Target, a TlpA disulfide reductase family protein from Oxalobacteraceae: MTMTLPDSKGQPQKLSQWQGKFLVVNFWATWCAPCVQEMPELSALQNELAAKNIQLLGLGIDSPGNIAEFAEKYKITYPLFAAGMEGTELSRQLGNQAGGLPFTVLIAPDGSLVKSYLGRLKMDELRADITKLTM

Starting design, a 65-residue minibinder: SISFAEEVKRLARRIEGPTPEPIQRVVMRAMELEETGKATKEKRRKILKELRELIEEYREYQKNQ

In silico complex, binder last:
């Protein structure tokens, strides 16, 4: 991915800086009820993922200001970006044909898409899938 | 009283399943207008009306699934 997106501080960041890692890319928004319901659970999982050299990224269909406010309020520590509607288009290119939120993809270190999830995540299922896919 | 941005978020959060793209587009338009200071009273009213109509249409669609 060669996209450049503003982070929660409005600073442009190249997504290619995480190439070569196993990625969990979550498409979300602060105004999306199932998105906000799952994000604290995703944030709690981050330490476990980091121990496995797995990077969690959040691409928000939202403004940088809303994302920054949400991250501070709920202590979200993984990287968040303001993707806007271009983020929904990217999610379509990654298999989200309906363009719905939330949408989560697992990307292997070689850049291949290995699994995707539409709708609220079930953390036990996600954890099991990651274990299987990173054996 | 709640702000325009907060009312938009409250309405969008009434969607209980995956949020469809037409609703995403209206919400993002509202956020841009608020951030740029261009959300006039008339634009706010029109956007809120459009958002309520889309949400009701989507909820009716879900009942027929």

The site comprised the target's loop around Trp31, a patch formed by Ile61, Asp62, Met85 and Thr88, and the Gly99 to Leu101 loop with nearby Leu118. The binder faced it with two helices and their connecting loop. All structures and binding effects were computed, not measured in a laboratory. Below, mutated residues belong to the binder and their contact partners to the target.

Trial 1 combined Arg13Tyr, Gln24Leu and Arg25Gly. Arg13 had hydrogen-bonded to the Thr30 backbone and lain against Trp31. Gln24 had touched Trp31, Met85 and Leu101 and hydrogen-bonded to Thr88 and the Gly99 backbone, while Arg25 had rested on Met85. The predicted result was a large impairment. No reliable complex emerged, possibly because hydrogen-bonding groups were removed and glycine loosened the second helix.

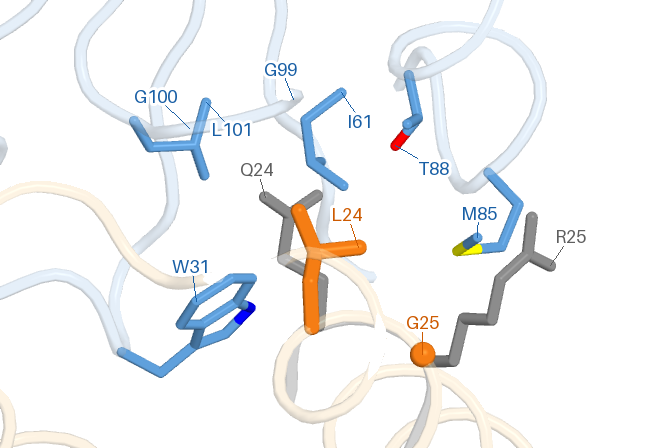
Gln24Leu and Arg25Gly near target Trp31, Met85 and Thr88, with old side chains gray, new ones orange and target residues blue. Here and below, any dashes link polar atoms that lie close in one sampled model; the description keeps to bonds found in a majority of the models.

Trial 2 introduced Ala12Gly, Arg25Phe and Val27Leu. Ala12 and Val27 had contacted Trp31, and Arg25 had met Met85 near the like-charged Arg92. Predicted affinity stood below that of the working design. Phe25 and Leu27 kept their packing partners, but Gly12 only grazed Trp31. Lost packing elsewhere, on Leu118 and Met85, may have outweighed new polar contacts.

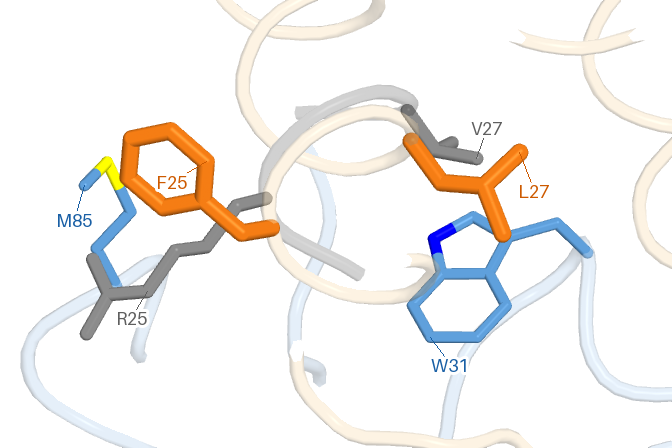
Arg25Phe and Val27Leu with target Trp31 and Met85.

Trial 3 paired Ala12Phe, at a Trp31 contact, with Glu35Gln, at a hydrogen bond to Ser63. The modelled interaction was greatly weakened, and the binder's placement became uncertain. Glutamine can still hydrogen-bond, so crowding by phenylalanine seemed the likelier cause.

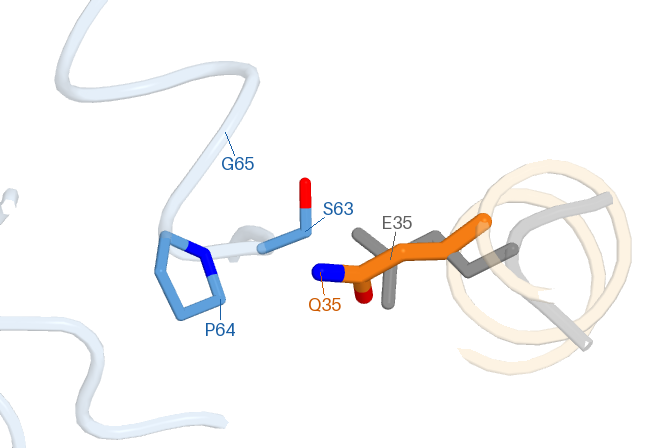
Glu35Gln near target Ser63, Pro64 and Gly65.

In trial 4, Arg13Ala replaced the partner of Thr30 and Trp31, and Gly17Ala replaced a residue that brushed Pro34 and Leu101. Predicted recognition of the target was poorer. Ala17 settled against Pro34, but Ala13 lost the hydrogen bond and scarcely reached Trp31, probably the greater effect.

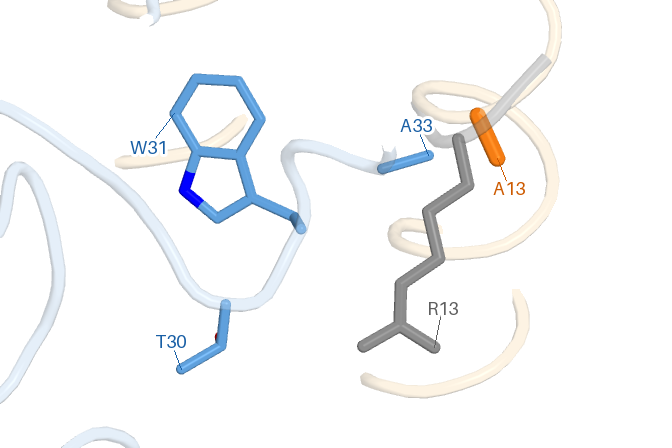
Arg13Ala beside target Thr30, Trp31 and Ala33.

Trial 5 tested Gln24Met alone, changing the side chain that bonded to Thr88 and Gly99. The mutation was predicted to weaken binding. Met24 lay against Trp31, Gly100 and Leu101 but gave up Met85 and the hydrogen bonds, suggesting that nonpolar bulk could not replace the amide.

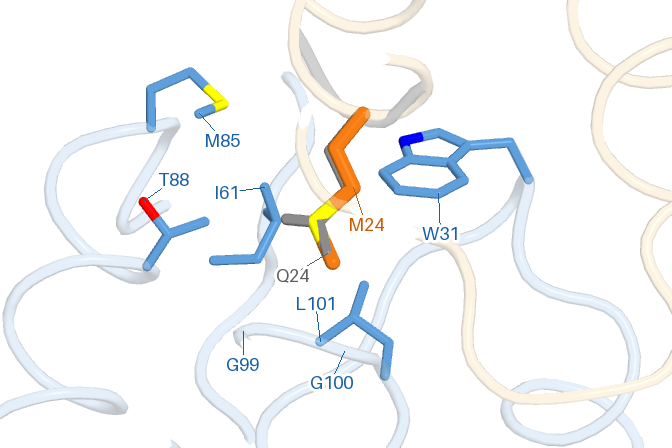
Gln24Met among target Trp31, Met85, Thr88, Gly99 and Leu101.

Trial 6 combined Arg13Ile, Gln24Trp and Val27Tyr. All the original residues had touched Trp31, and Arg13 and Gln24 had also supplied hydrogen bonds. The computed interaction lost much of its strength. No dependable binding arrangement was found, perhaps because large rings crowded Trp31 while polar anchors disappeared.

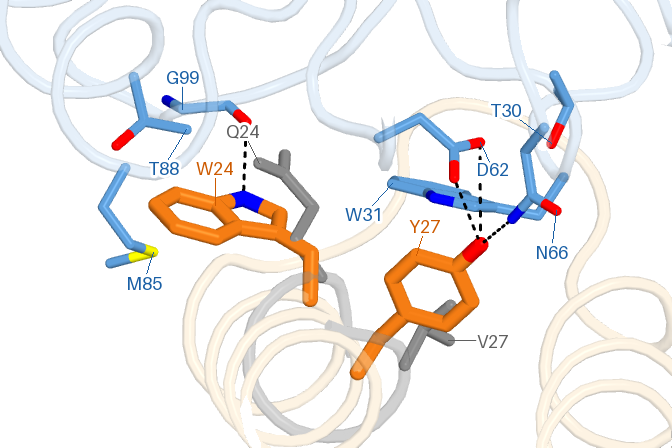
Gln24Trp and Val27Tyr around target Trp31, Met85 and Thr88.

Trial 7 made Pro18Phe, at a contact with Leu118, and Ile23Leu, at a position without a stable partner. The prediction was an impairment. Phe18 spread across Ala98, Gly100, Leu101 and Leu118, while Leu23 still had no steady contact. The contacts did not explain the decline.

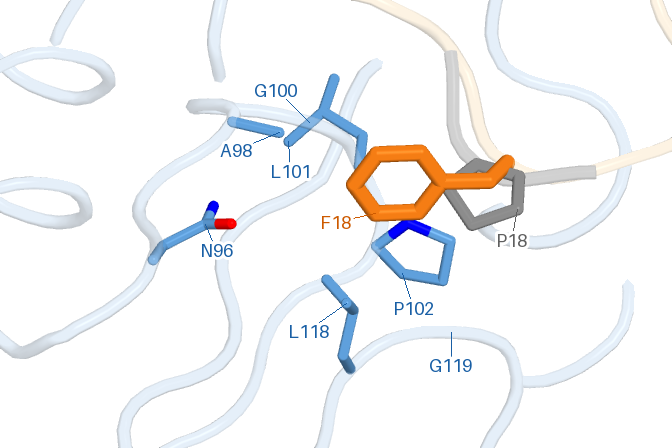
Pro18Phe near target Ala98, Gly100, Leu101 and Leu118.

Trial 8 joined Ile15Gln to Met28Tyr. Ile15 had grazed Ala33 and Pro34, and Met28 had rested on Ile61, Asp62 and Met85. Expected affinity fell below that of the working design. Tyr28 added Gly84, but Gln15 lost touch with the target and the binder's Glu21 left Met85. Either the polar glutamine or the rigid ring could have been responsible.

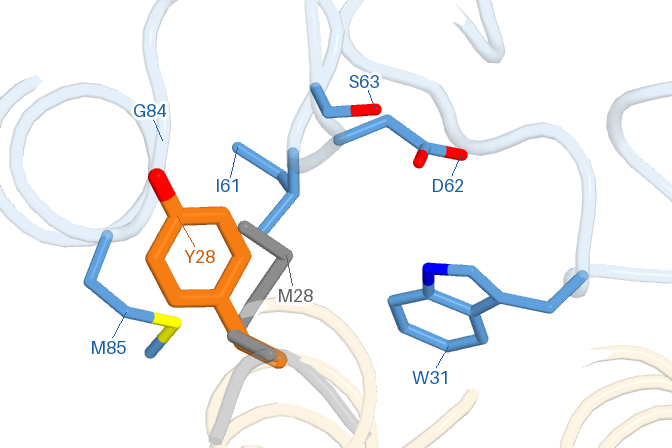
Met28Tyr against target Ile61, Asp62, Gly84 and Met85.

Trial 9 tested Thr19Val. Thr19 had contacted Trp31 and formed a backbone-to-backbone hydrogen bond with Leu101. The modelled interaction was greatly strengthened, and the variant became the working design. Val19 kept these contacts and reached Cys32, while the binder's Met31 gained packing on the target's Trp31. Exchanging a hydroxyl for a methyl preserved the branched shape and probably suited these nonpolar surroundings better.

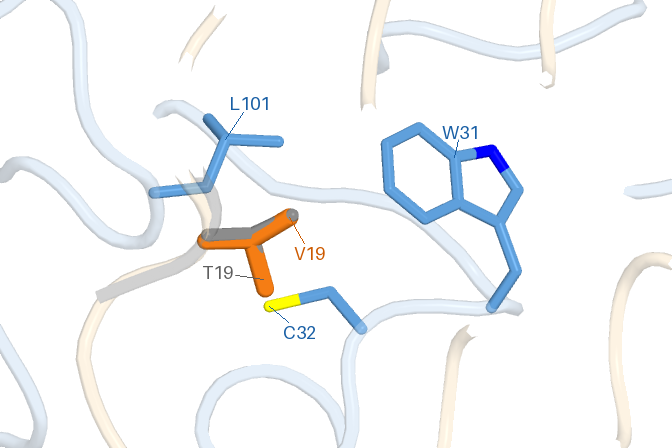
Thr19Val beside target Trp31, Cys32 and Leu101.

Trial 10 paired Lys9Met with Pro18Val. Lys9 had lain on Trp31 and hydrogen-bonded to Asn66, and Pro18 had touched Leu118. Predicted recognition was better, and both mutations were carried forward. Met9 kept Trp31 without the hydrogen bond and Val18 added Gly100, although the binder's Met31 eased off Trp31. Better nonpolar fit was a plausible cause, but neither mutation was isolated.

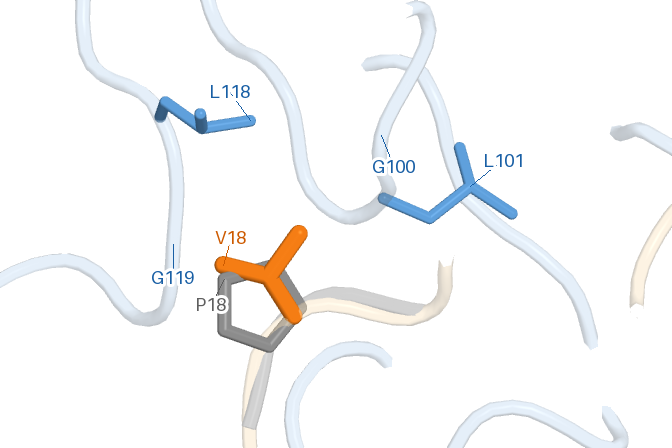
Pro18Val near target Gly100, Leu101 and Leu118.

Trial 11 made Val18Ala, shortening the side chain that met Gly100 and Leu118. This was predicted to weaken binding severely. Ala18 lost that packing and merely skimmed Pro34 and Leu101, apparently being too small to fill the space.

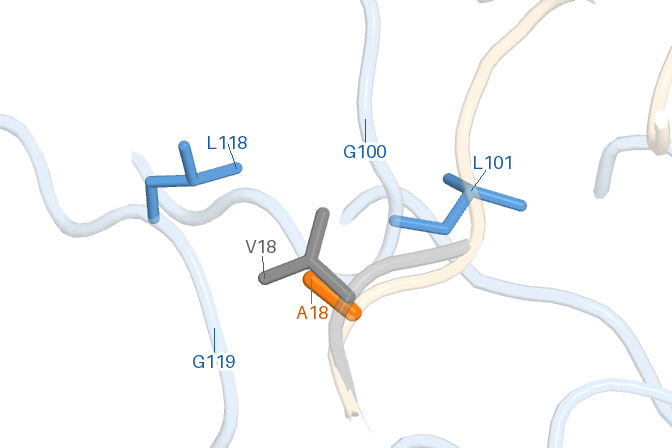
Val18Ala near target Gly100, Leu101 and Leu118.

Trial 12 combined Glu16Gln, at a marginal contact with Pro34, and Val27Lys, at a contact with Trp31. The computed interaction lost considerable strength against the working design. Gln16 brushed Ala33, Pro34 and Gln37, and Lys27 still met Trp31. The contacts showed no clear cause, though partly burying a lysine charge may have been costly.

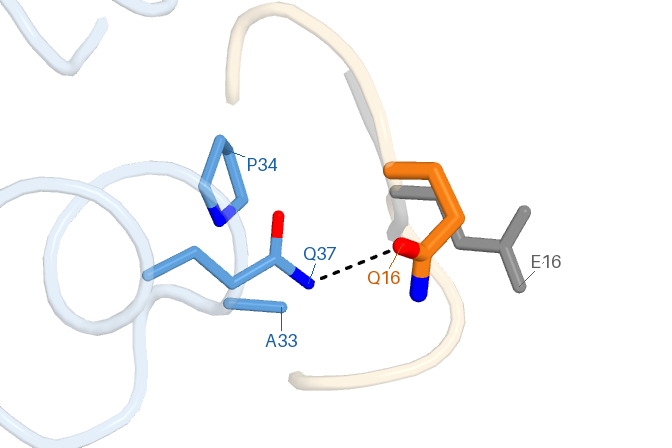
Glu16Gln near target Ala33, Pro34 and Gln37.

Trial 13 introduced Ile15Leu, Glu21Leu and Met31Leu. Ile15 had grazed Ala33 and Pro34, and Met31 had lightly touched Trp31, Asp62, Ser63 and Asn66. Glu21 had rested on Met85 and Thr88 and formed a salt bridge with Arg92. The predicted result was an improvement, and all three entered the working design. The leucines made only light contacts, the salt bridge vanished and the binder's Arg25 left Met85, while its Met9 gained Asn66. These shifts did not account for the gain, though leucine's preference for helices may have helped at positions 21 and 31.

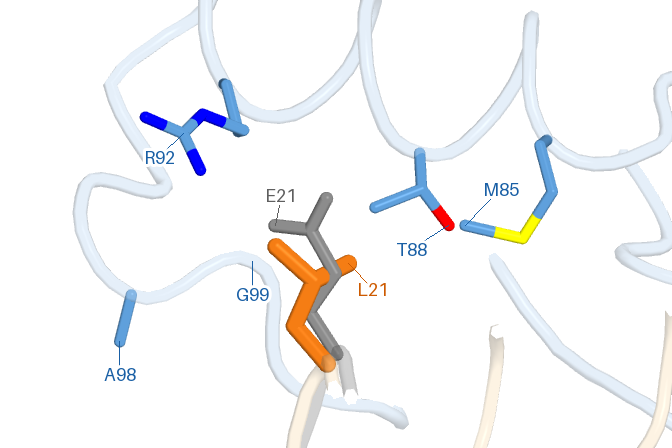
Glu21Leu facing target Met85, Thr88 and Arg92.

Trial 14 paired Arg13Trp with Val27Ile. Both original residues had contacted Trp31, and Arg13 had bonded to Thr30. Predicted affinity stood far below that of the working design. Ile27 stayed on Trp31, and Trp13 covered Trp31, Ala33 and Val36 without the Thr30 bond. The binder's Gln24 also lost Met85 and its bond to Thr88, suggesting that the added bulk had shifted the binder.

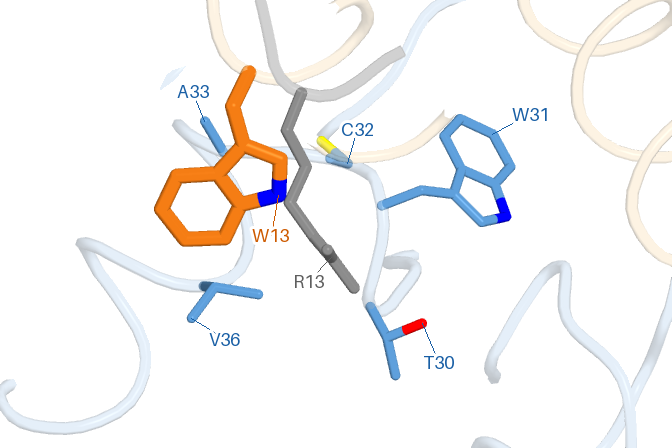
Arg13Trp beside target Thr30, Trp31, Ala33 and Val36.

Trial 15 made Leu15Met at a light contact with Ala33 and Pro34. The modelled interaction was roughly preserved, and the working design kept leucine. Met15 grazed the same residues, consistent with a tolerant edge position, although the binder's Val19 lost packing on Trp31.

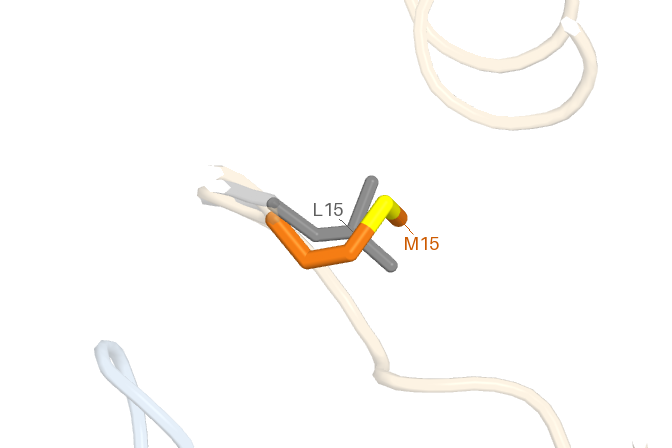
Leu15Met, with no target residue near enough to be drawn.

Trial 16 combined Met9Asp, Arg13Glu and Met28Phe. Met9 had touched Trp31 and Asn66, Arg13 had engaged Thr30 and Trp31, and Met28 had covered Ile61, Asp62 and Met85. Predicted recognition was far poorer, with no credible complex. Carboxylates probably suited Trp31 badly, and glutamate could not donate arginine's hydrogen bond.

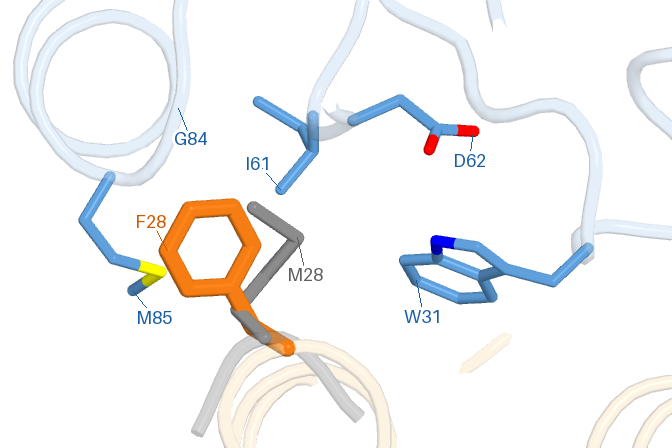
Met28Phe near target Ile61, Asp62 and Met85.

Trial 17 tested Val18Met at the contact with Gly100 and Leu118. Binding was predicted to be about unchanged, and valine was retained. Met18 kept the same partners, suggesting that either medium-sized nonpolar side chain could fill the space.

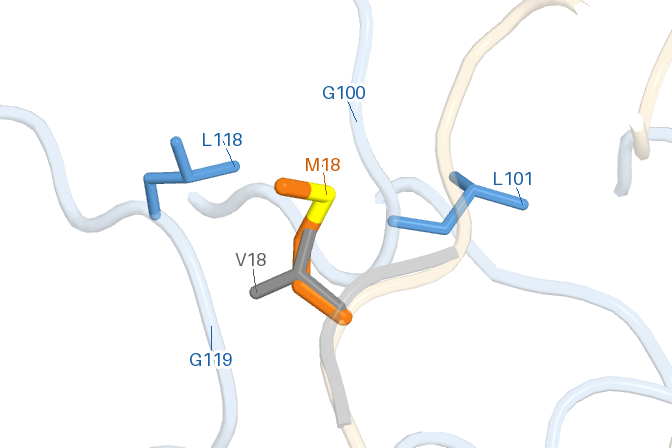
Val18Met near target Gly100, Leu101 and Leu118.

The best design overall came from trial 13 and carried Lys9Met, Ile15Leu, Pro18Val, Thr19Val, Glu21Leu and Met31Leu. Its interface was modelled with confidence, and its predicted binding was far better than that of the starting design.

Final design: SISFAEEVMRLARRLEGVVPLPIQRVVMRALELEETGKATKEKRRKILKELRELIEEYREYQKNQ

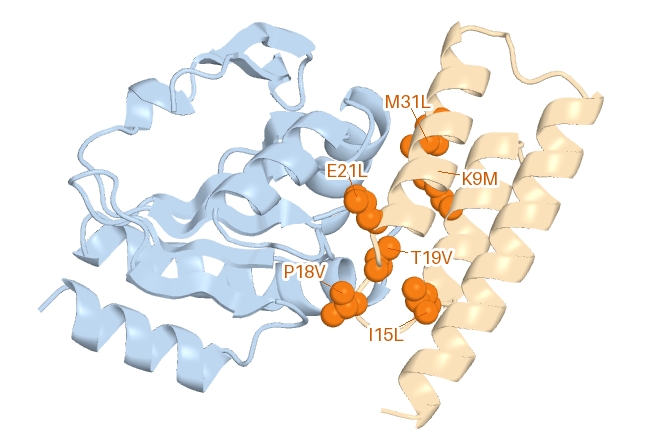
The final complex, with the target pale blue, the binder pale orange and side chains that differ from the start shown as orange spheres.

Taken together, the predictions favored a close, largely nonpolar enclosure of the target's Trp31 by the binder's Met9, Ala12, Val19 and Val27. The clearest gain came from valine in place of threonine at position 19, with the backbone bond to Leu101 intact. Binder position 18 favored valine or methionine against Gly100 and Leu118, and Met28 covered the target's Ile61, Asp62 and Met85. The predictions also favored keeping the binder's polar anchors: Gln24 for Thr88 and Gly99, and Arg13 for Thr30, although Arg13 was never changed alone. The salt bridge to the target's Arg92 appeared dispensable.

The predictions disfavored alanine at binder position 18 and methionine at 24. Less certainly, because the mutations came in groups, they argued against glycine at 12, acids at 9 and 13, lysine at 27, and aromatic rings at 12, 13, 18, 24, 27 and 28.